Design review of a minibinder against the methyltransferase RlmH

The target is the 23S rRNA (pseudouridine(1915)-N(3))-methyltransferase RlmH from Clostridiaceae.

Target sequence: MTIHLLCLGTLKENYLKDAQRDLVASLVRKNGINSCQIIEFNEEPLNEQASQGQIQSALAMEATRIREKIPKNARLICLDINGKPAKPDFFAAVRTKMQDIGQTDLVLIIGGSNGIHESLKRQAKHRISFSHLTYPHQLFRIALLEALALYL

Starting binder sequence: MSKKEKKKRKSFRKRIKLYEKILKFLEKQYEEVKEKRKKEGDDERLDMMLEGLQGMMELVRAFIKELRRLA

Folding the sequences together gives this model.
């Protein structure tokens, strides 16, 4: 299995970059995990007073760039505040299902400040939340990697 | 204990320290939202924020517990 983490934004702090490296190393040591690839995308720039139309245009441009990095026959998960709450057993169940049907690519999308365009959410097999995302996206990325390392 | 096993346990201990810092940050955020709720009264938005923060604190506590067991 290859894991693709597609993220809007970057890690700013060295201790978070170090944690990400260590978590990726832990993840690829699991049986049946071949690699974990992290791709960071820049958010489309928006003024603080941007209209809903400008926000939707920015999200659509982000979605176009993200979609280009989604492999064929990938299981796609969007991290969405309106999604189902994810429990630890969710990730193990996803892995089992992928093994059963011969699916080799797992893609997780972490949106930016304004979320994820609806076209990507509709394409996703799963839309999950981590207990109402209320903190900086950098901490959320680390928590998601830890959940994958422990429970996938 | 092998070199690989010692390095793995050191990595777990580093992550425990990271999550202890994150937990302090979340606890501070939780208290700030809780104080705002006291001032403004019932507010569904603030209630949802408190639930989300509490859920994330529970998750981070679970990470620390599991990593301590493995370290």
């Amino acid at each position: 299995m290859t894991i693709h983490l597609l993220c809007l934004g970057t890690l700013k702090e060295n201790y978070l970059k170090d944690a990400q490296r260590d978590l990726v190393a832990s993840l690829v040591r699991k049986n049946g995990i071949n690699s974990c690839q992290i791709i960071e995308f820049n958010e489309e720039p928006l003024n603080e007073q941007a209209s809903q139309g400008q926000i939707q245009s920015a999200l659509a441009m982000e979605a176009t760039r993200i979609r280009e990095k989604i492999p064929k026959n990938a299981r796609l998960i969007c991290l969405d505040i309106n999604g189902k709450p994810a429990k630890p057993d969710f990730f193990a169940a996803v892995r089992t299902k992928m093994q059963d049907i011969g699916q080799t690519d797992l893609v997780l999308i972490i949106g930016g400040s304004n979320g994820i365009h609806e076209s990507l959410k509709r394409q996703a097999k799963h839309r999950i939340s981590f207990s109402h995302l209320t903190y900086p996206h950098q901490l959320f990325r680390i928590a998601l990697l830890e959940a994958l390392a422990l429970y996938l | 204990m092998s070199k690989k096993e010692k390095k793995k346990r050191k990595s777990f201990r580093k992550r425990i320290k990271l999550y202890e810092k994150i937990l302090k940050f979340l606890e501070k955020q939780y208290e700030e939202v809780k104080e705002k709720r006291k001032k403004e009264g019932d507010d569904e938005r603030l209630d949802m924020m408190l639930e989300g923060l509490q859920g994330m604190m529970e998750l981070v506590r679970a990470f620390i517990k599991e990593l301590r067991r493995l370290a």

All structures and outcomes here are computed, with each variant judged by the score of its predicted interface and none by experiment.

The first variant carries R15N, and it ranks far worse than the starting design. R15, on the binder's first helix, lies against target L23 and forms a salt bridge with target E146. With asparagine there, the binder can no longer be placed reliably on the target. Asparagine is short and neutral, so it probably supplies neither the reach to the leucine nor the charge for the glutamate. The starting design remains the incumbent, the best design so far and the base for further edits.

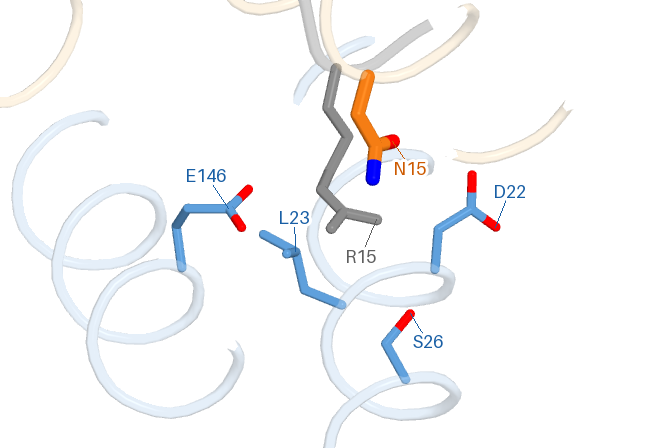
R15N near target D22, L23, S26 and E146, with the old side chain in gray, the new one in orange and target residues in blue. Here and below, any dashes link polar atoms that lie close in one sampled model; the text counts only contacts that most of the models share.

With L53F, on the second helix, predicted affinity increases. The leucine has no consistent partner, whereas phenylalanine rests against L133 in a target loop, plausibly because the larger ring reaches a hydrophobic surface that leucine misses. On the first helix, binder K14 gains a salt bridge with target D22, and R15 gains a hydrogen bond to target S26. These may share in the improvement. This variant becomes the incumbent.

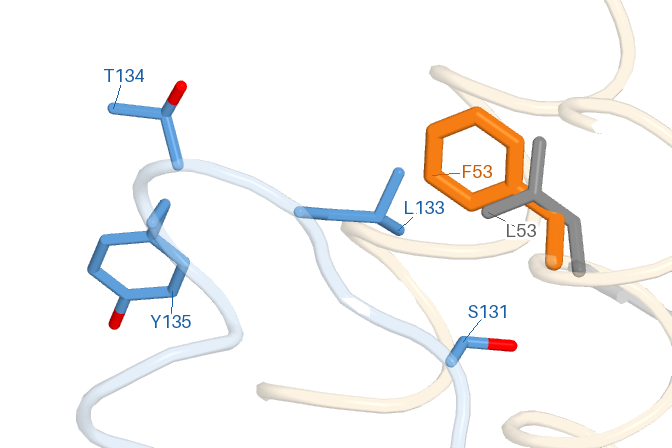
L53F beside target S131, L133, T134 and Y135.

The variant K14Q/R15M/E66T is strongly disfavored by the calculation. No dependable binding mode emerges. In the incumbent, K14 and R15 pair with target D22 and E146, while E66 leans on target L150. Removing both positive charges from this acidic patch is a likely cause, although the edits cannot be weighed separately.

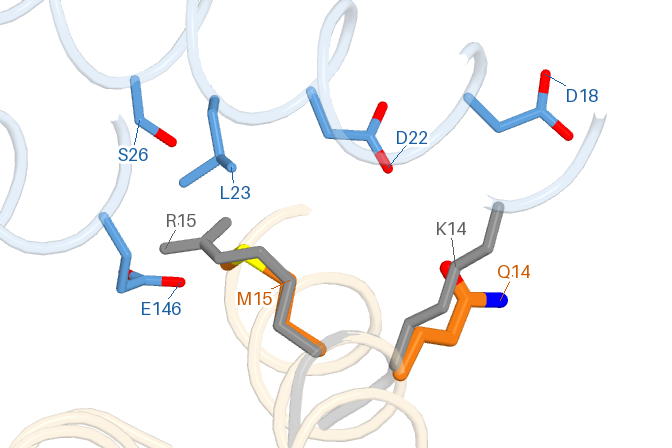
R15M and K14Q overlaid on the incumbent's pose, with target D18, D22, L23, S26 and E146.

K14E is inferior to the incumbent by the score. The salt bridge to target D22 disappears, and the glutamate finds no lasting partner, as might be expected of an acid placed near target D18 and D22. The binder shifts, and its R15 loses the hydrogen bond to target S26. New contacts from binder S11, F25 and L59 to target D22, L133 and Y151, respectively, do not make up the difference.

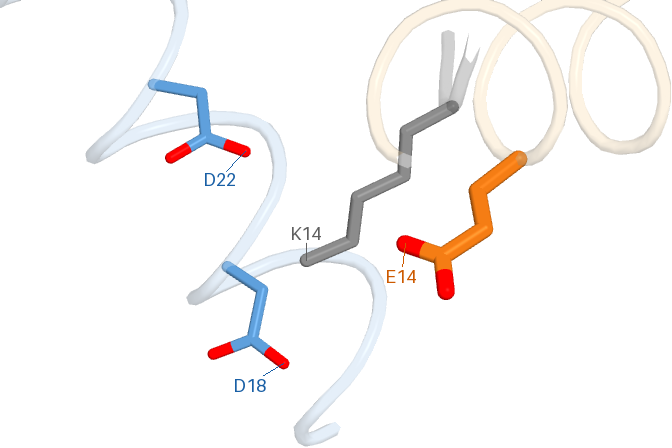
K14E near target D18 and D22.

For F63R, predicted affinity decreases sharply. F63, on the second helix, sits against a stretch of target helix comprising A143, E146, A147, L150 and Y151. With arginine, the placement of the whole binder becomes uncertain. The small alanines appear to leave a shallow, nonpolar seat that suits a flat ring and accommodates a charged group poorly, even with E146 nearby.

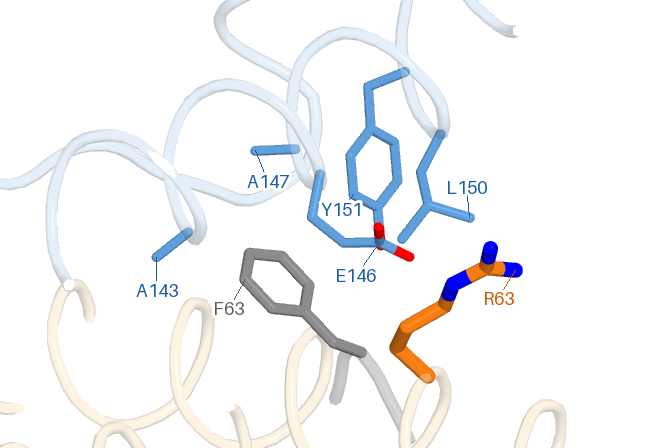
F63R against target A143, E146, A147, L150 and Y151.

Next is S11W/L18K/Y19N, which ranks far below the incumbent. The prediction settles on no convincing complex. Before the edits, binder S11 only grazes target D22, L18 touches target Y15, and Y19 lies against target I142 and E146, hydrogen bonding to the latter. Making positions 18 and 19 more polar could strip away useful packing, and tryptophan could crowd position 11, but no single edit can be blamed.

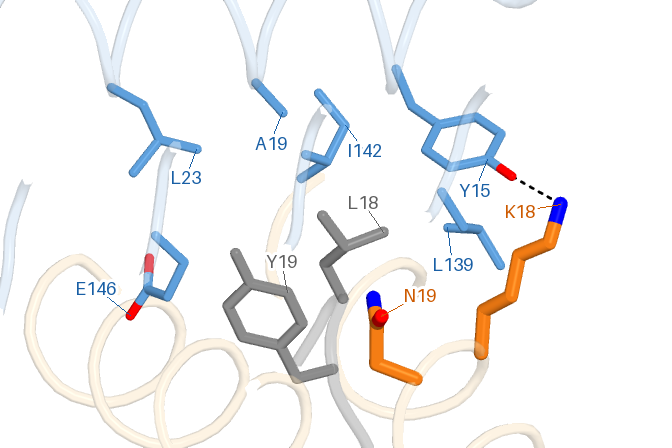
Y19N and L18K among target Y15, A19, L23, L139, I142 and E146.

The calculation heavily disfavors G52E/F53I/F63I. This variant also lacks a well-defined pose. It replaces the binder's ring on target L133 and its ring on the A143 to Y151 stretch with smaller, branched side chains, and it adds an acid where glycine just brushes target S131. Lost aromatic packing is a reasonable but unconfirmed explanation.

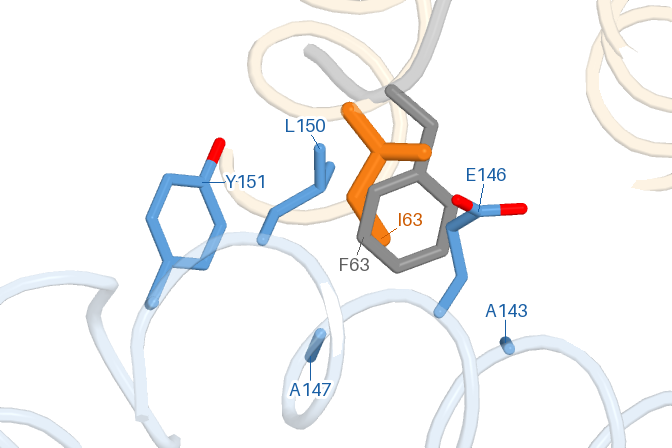
F63I with target A143, E146, A147, L150 and Y151.

Y19L/F63Y/E66Q is much inferior by the score. All the edits face the same target helix, where binder Y19 meets I142 and E146, F63 covers the alanines, and E66 meets L150. Each substitution is fairly mild, yet together they leave the binding mode unresolved, so no new contacts are available to explain the loss.

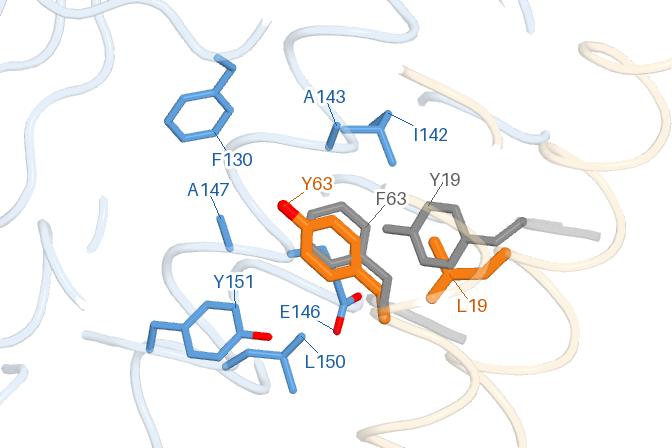
F63Y and Y19L with target F130, I142, A143, E146, A147, L150 and Y151.

Predicted affinity falls steeply with G52T/L59F/A62Y. In the incumbent, L59 packs against target F130, while G52 and A62 sit at the edge of contact with target S131 and Y151. The variant cannot be positioned with any certainty. Every edit adds bulk to the second helix, which may keep it from seating, though which addition matters is unknown.

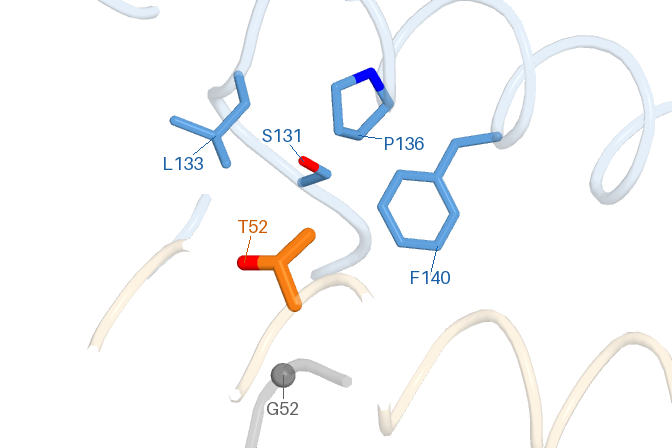
G52T near target S131, L133, P136 and F140.

The variant L59Y/A62W/F63I ranks far worse. Binder Y59 keeps the contact with target F130, adds P88 and A143, and hydrogen bonds to the A143 backbone. W62 reaches target P88 and Y151. However, I63 touches only target A143 and E146, giving up A147, L150 and Y151, and binder E66 trades its packing on L150 for a hydrogen bond to Y151. Binder Y19 also gains a bond to the target's I142 backbone. The new contacts may be worth less than the lost cover over A147 and L150, although F63I is not isolated here.

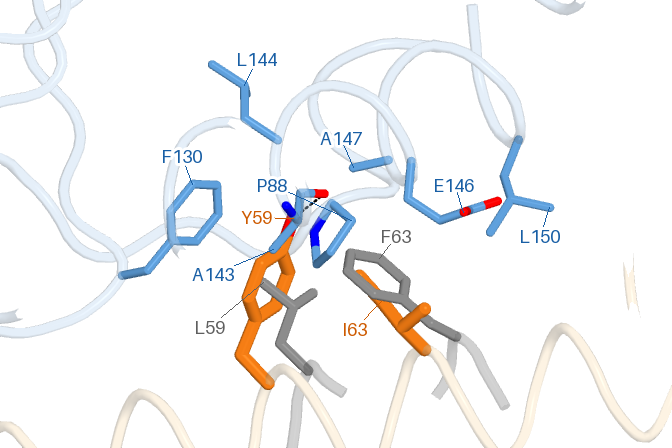
F63I and L59Y with target P88, F130, A143, L144, E146, A147 and L150.

F25H/L67F/L70F brings a large decrease in predicted affinity. Binder F25 packs against target Y135, whereas histidine merely skims P136. F67 retains the leucine's contact with target E146, and F70 loses the leucine's faint touch on L150. The binder moves, taking L59 off target F130 and E66 off L150. Either weaker packing at position 25 or extra bulk near the end of the second helix could account for the shift.

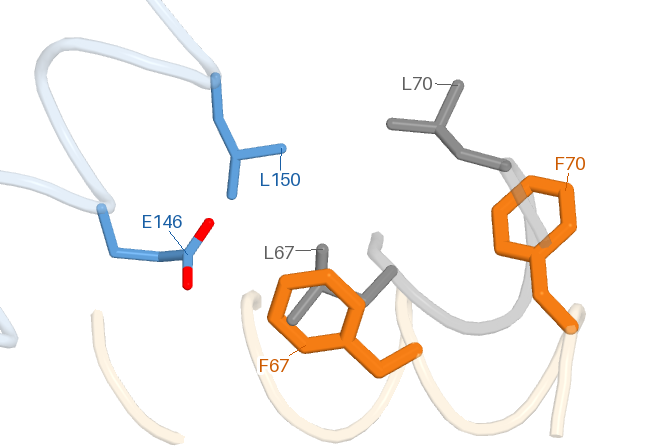
L67F and L70F beside target E146 and L150.

R15H/L26A/E66M scores far below the incumbent. No trustworthy pose is found. Binder L26 has no regular target partner to lose, and E66 lies on target L150, but R15 engages target L23, S26 and E146 together. Histidine is shorter and mostly neutral, which makes R15H the leading suspect in light of R15N, without clearing the other edits.

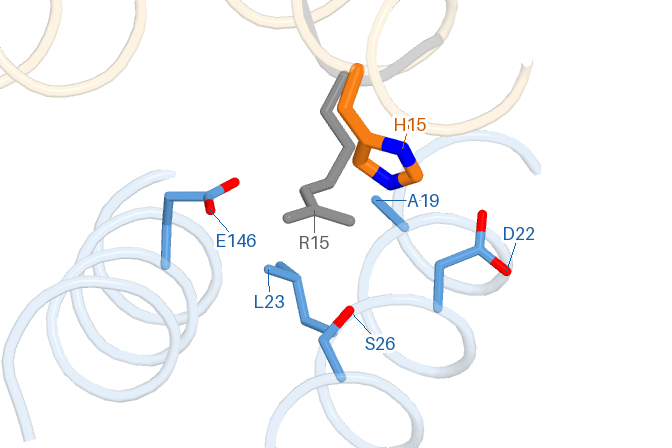
R15H superimposed on the incumbent's pose, with target A19, D22, L23, S26 and E146.

On its own, F63Y is disfavored by the calculation. The ring still covers target A143, E146, A147 and L150 and adds a hydrogen bond to the A143 backbone, but it loses Y151. Binder K14 also comes close to the like-charged target R21. The new bond may not repay the cost of putting a hydroxyl into a largely nonpolar site. The loss is smaller than with arginine, consistent with the ring's shape mattering.

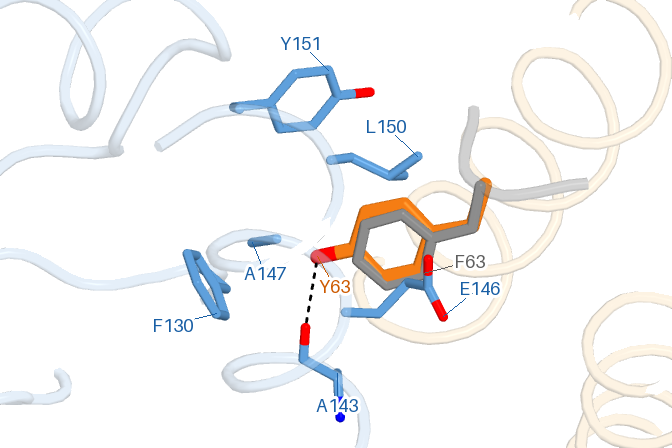
F63Y with target F130, A143, E146, A147, L150 and Y151.

With R15I/L59T/F63D, the design ranks much worse. Its position on the target is again undetermined. The edits remove the arginine that pairs with target E146, shrink the side chain on target F130, and replace the ring with an acid close to E146. The single edits at positions 15 and 63 suggest that either change could be enough.

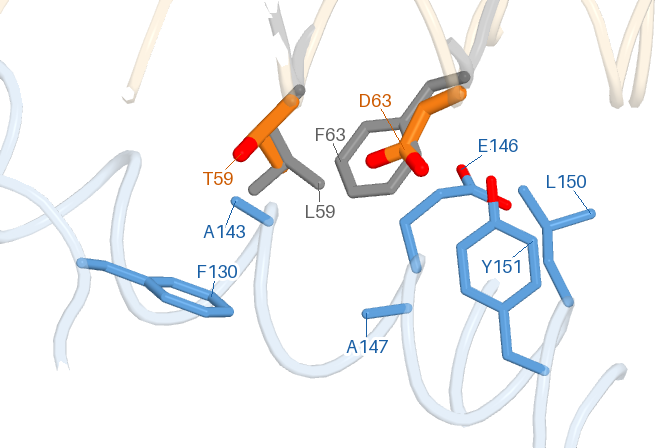
F63D and L59T laid onto the incumbent's pose, with target F130, A143, E146, A147, L150 and Y151.

The single edit L67H greatly decreases predicted affinity. The leucine's only steady target contact is with E146, yet histidine leaves the complex without a credible pose. That contact hardly explains so large an effect. L67 may also support the packing between the binder's own helices, which a polar ring could disturb.

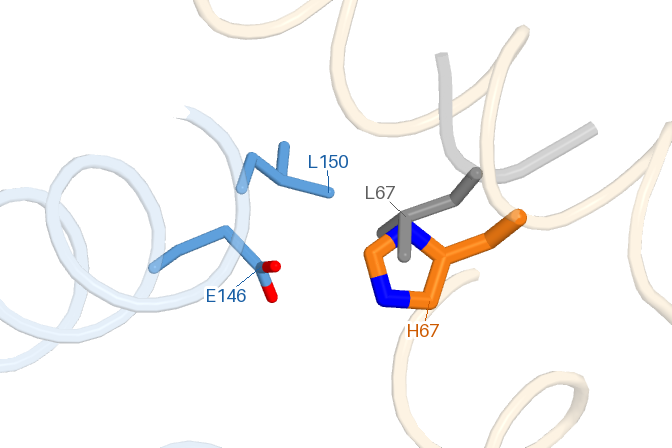
L67H near target E146 and L150.

L18Q/Y19F/A62S ranks about level with the incumbent. Binder Q18 leaves target Y15 to touch A19 and hydrogen bond to D22. F19 keeps the packing on target I142 and E146 without the tyrosine's hydrogen bond, and S62 drops a marginal contact with Y151. Elsewhere, binder L26 reaches target L139 and K14 approaches target R21. The hydroxyl at position 19 looks dispensable in this setting, though gains and losses may be cancelling. The edits are not kept.

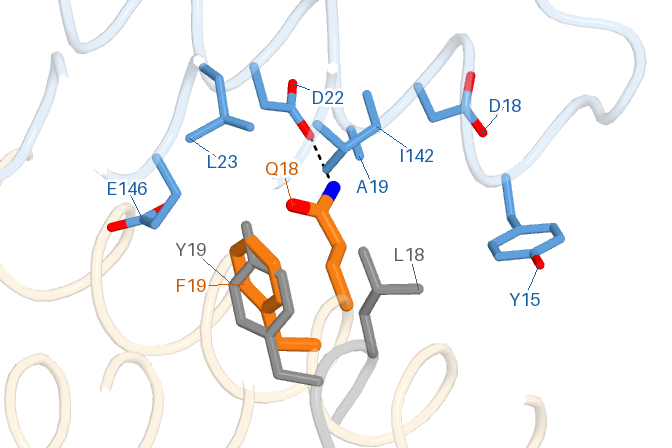
Y19F and L18Q with target Y15, D18, A19, D22, L23, I142 and E146.

K8D/L18F/A62L is far superior by the score. Where binder K8 has no stable contact, D8 forms a salt bridge with target R29, and neighboring K7 now packs against that arginine. Where L18 touches only target Y15, F18 fits among Y15, L16, A19 and I142. L62, like the alanine, makes only glancing contact with target Y151. Binder M56 gains target L139, while Y19 gives up I142. The matched charge and the better-filled hydrophobic patch are both plausible sources of the gain, and neither is tested alone. All these edits join L53F in the new incumbent.

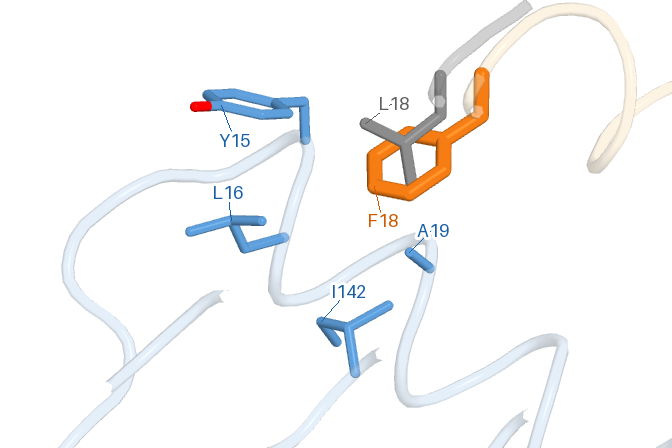
L18F among target Y15, L16, A19 and I142.

Y19H leaves predicted affinity essentially unchanged. Histidine packs against target E146 and hydrogen bonds to it, just as tyrosine does, and binder F25 picks up target L139. With F18 now covering target I142, a smaller polar ring seems sufficient at position 19. The incumbent keeps its tyrosine.

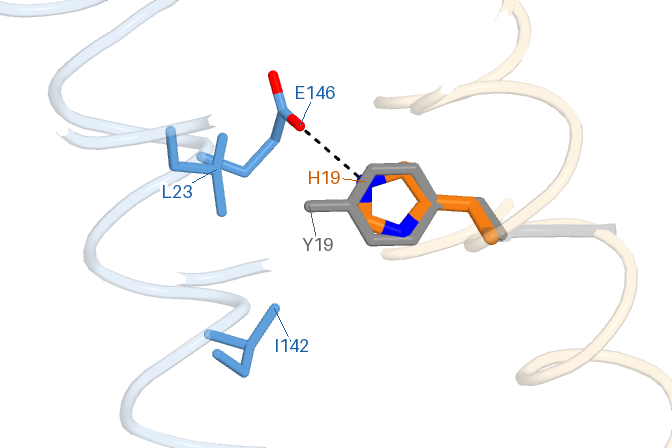
Y19H with target L23, I142 and E146.

The calculation is about indifferent to E51K. The glutamate, on the second helix, is barely in reach of target H132, and lysine makes no persistent contact. Binder M56 loses its touch on target A143. Tolerance of a charge reversal suggests that position 51 lies at the margin of the interface. The edit is not carried forward.

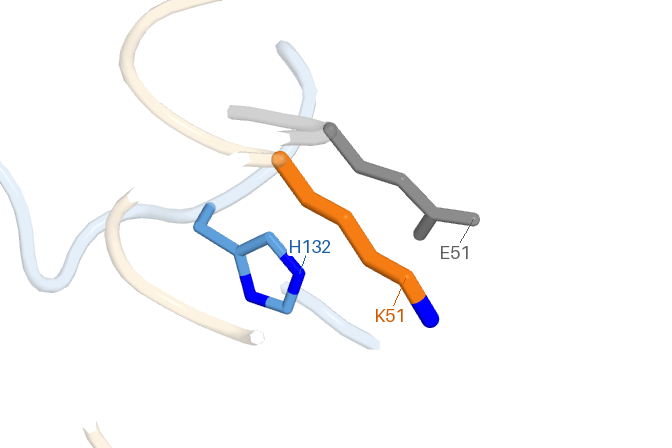
E51K near target H132.

The best design overall is K8D/L18F/L53F/A62L. It ranks far better than the starting design, and its interface is predicted with confidence.

Final binder sequence: MSKKEKKDRKSFRKRIKFYEKILKFLEKQYEEVKEKRKKEGDDERLDMMLEGFQGMMELVRLFIKELRRLA

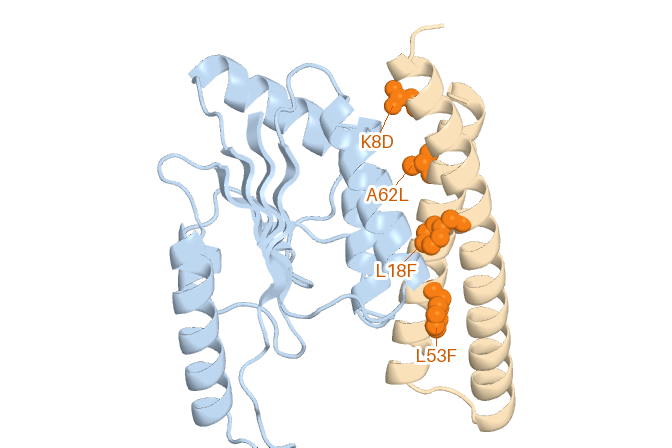
The final complex, with the target in pale blue, the binder in pale orange and the side chains that differ from the start as orange spheres.

The predictions favor a binder that meets target E146 with both charge and packing. Binder R15 supplies the salt bridge while also reaching target L23 and S26, and every variant that replaces it ranks far worse. Binder F63 covers target A143, E146, A147 and L150, where the calculation prefers phenylalanine to both tyrosine and arginine. Position 19 also contacts E146 but is more forgiving, accepting histidine alone or phenylalanine in combination with other edits.

Around this center, the modelled interface uses hydrophobic side chains: binder F18 on target Y15, L16, A19 and I142, binder I22 on target L139, and binder M56 on target Y135, L139 and A143. Phenylalanine is favored over leucine at position 53, although its contact with target L133 is not a steady feature of the final model. At the edges, binder D8 pairs with target R29 alongside K4 and K7, binder S11 hydrogen bonds to target D22, and binder E66 rests on target L150 and Y151. The support for D8 and F18 is joint, and L62 accompanies them with no demonstrated benefit of its own.

The calculations argue against short neutral residues at position 15, an acid at 14, a charge or hydroxyl at 63, and histidine at 67. Introducing aromatic rings at 59 and 62 together is also disfavored in both combinations tried, even where it creates new contacts.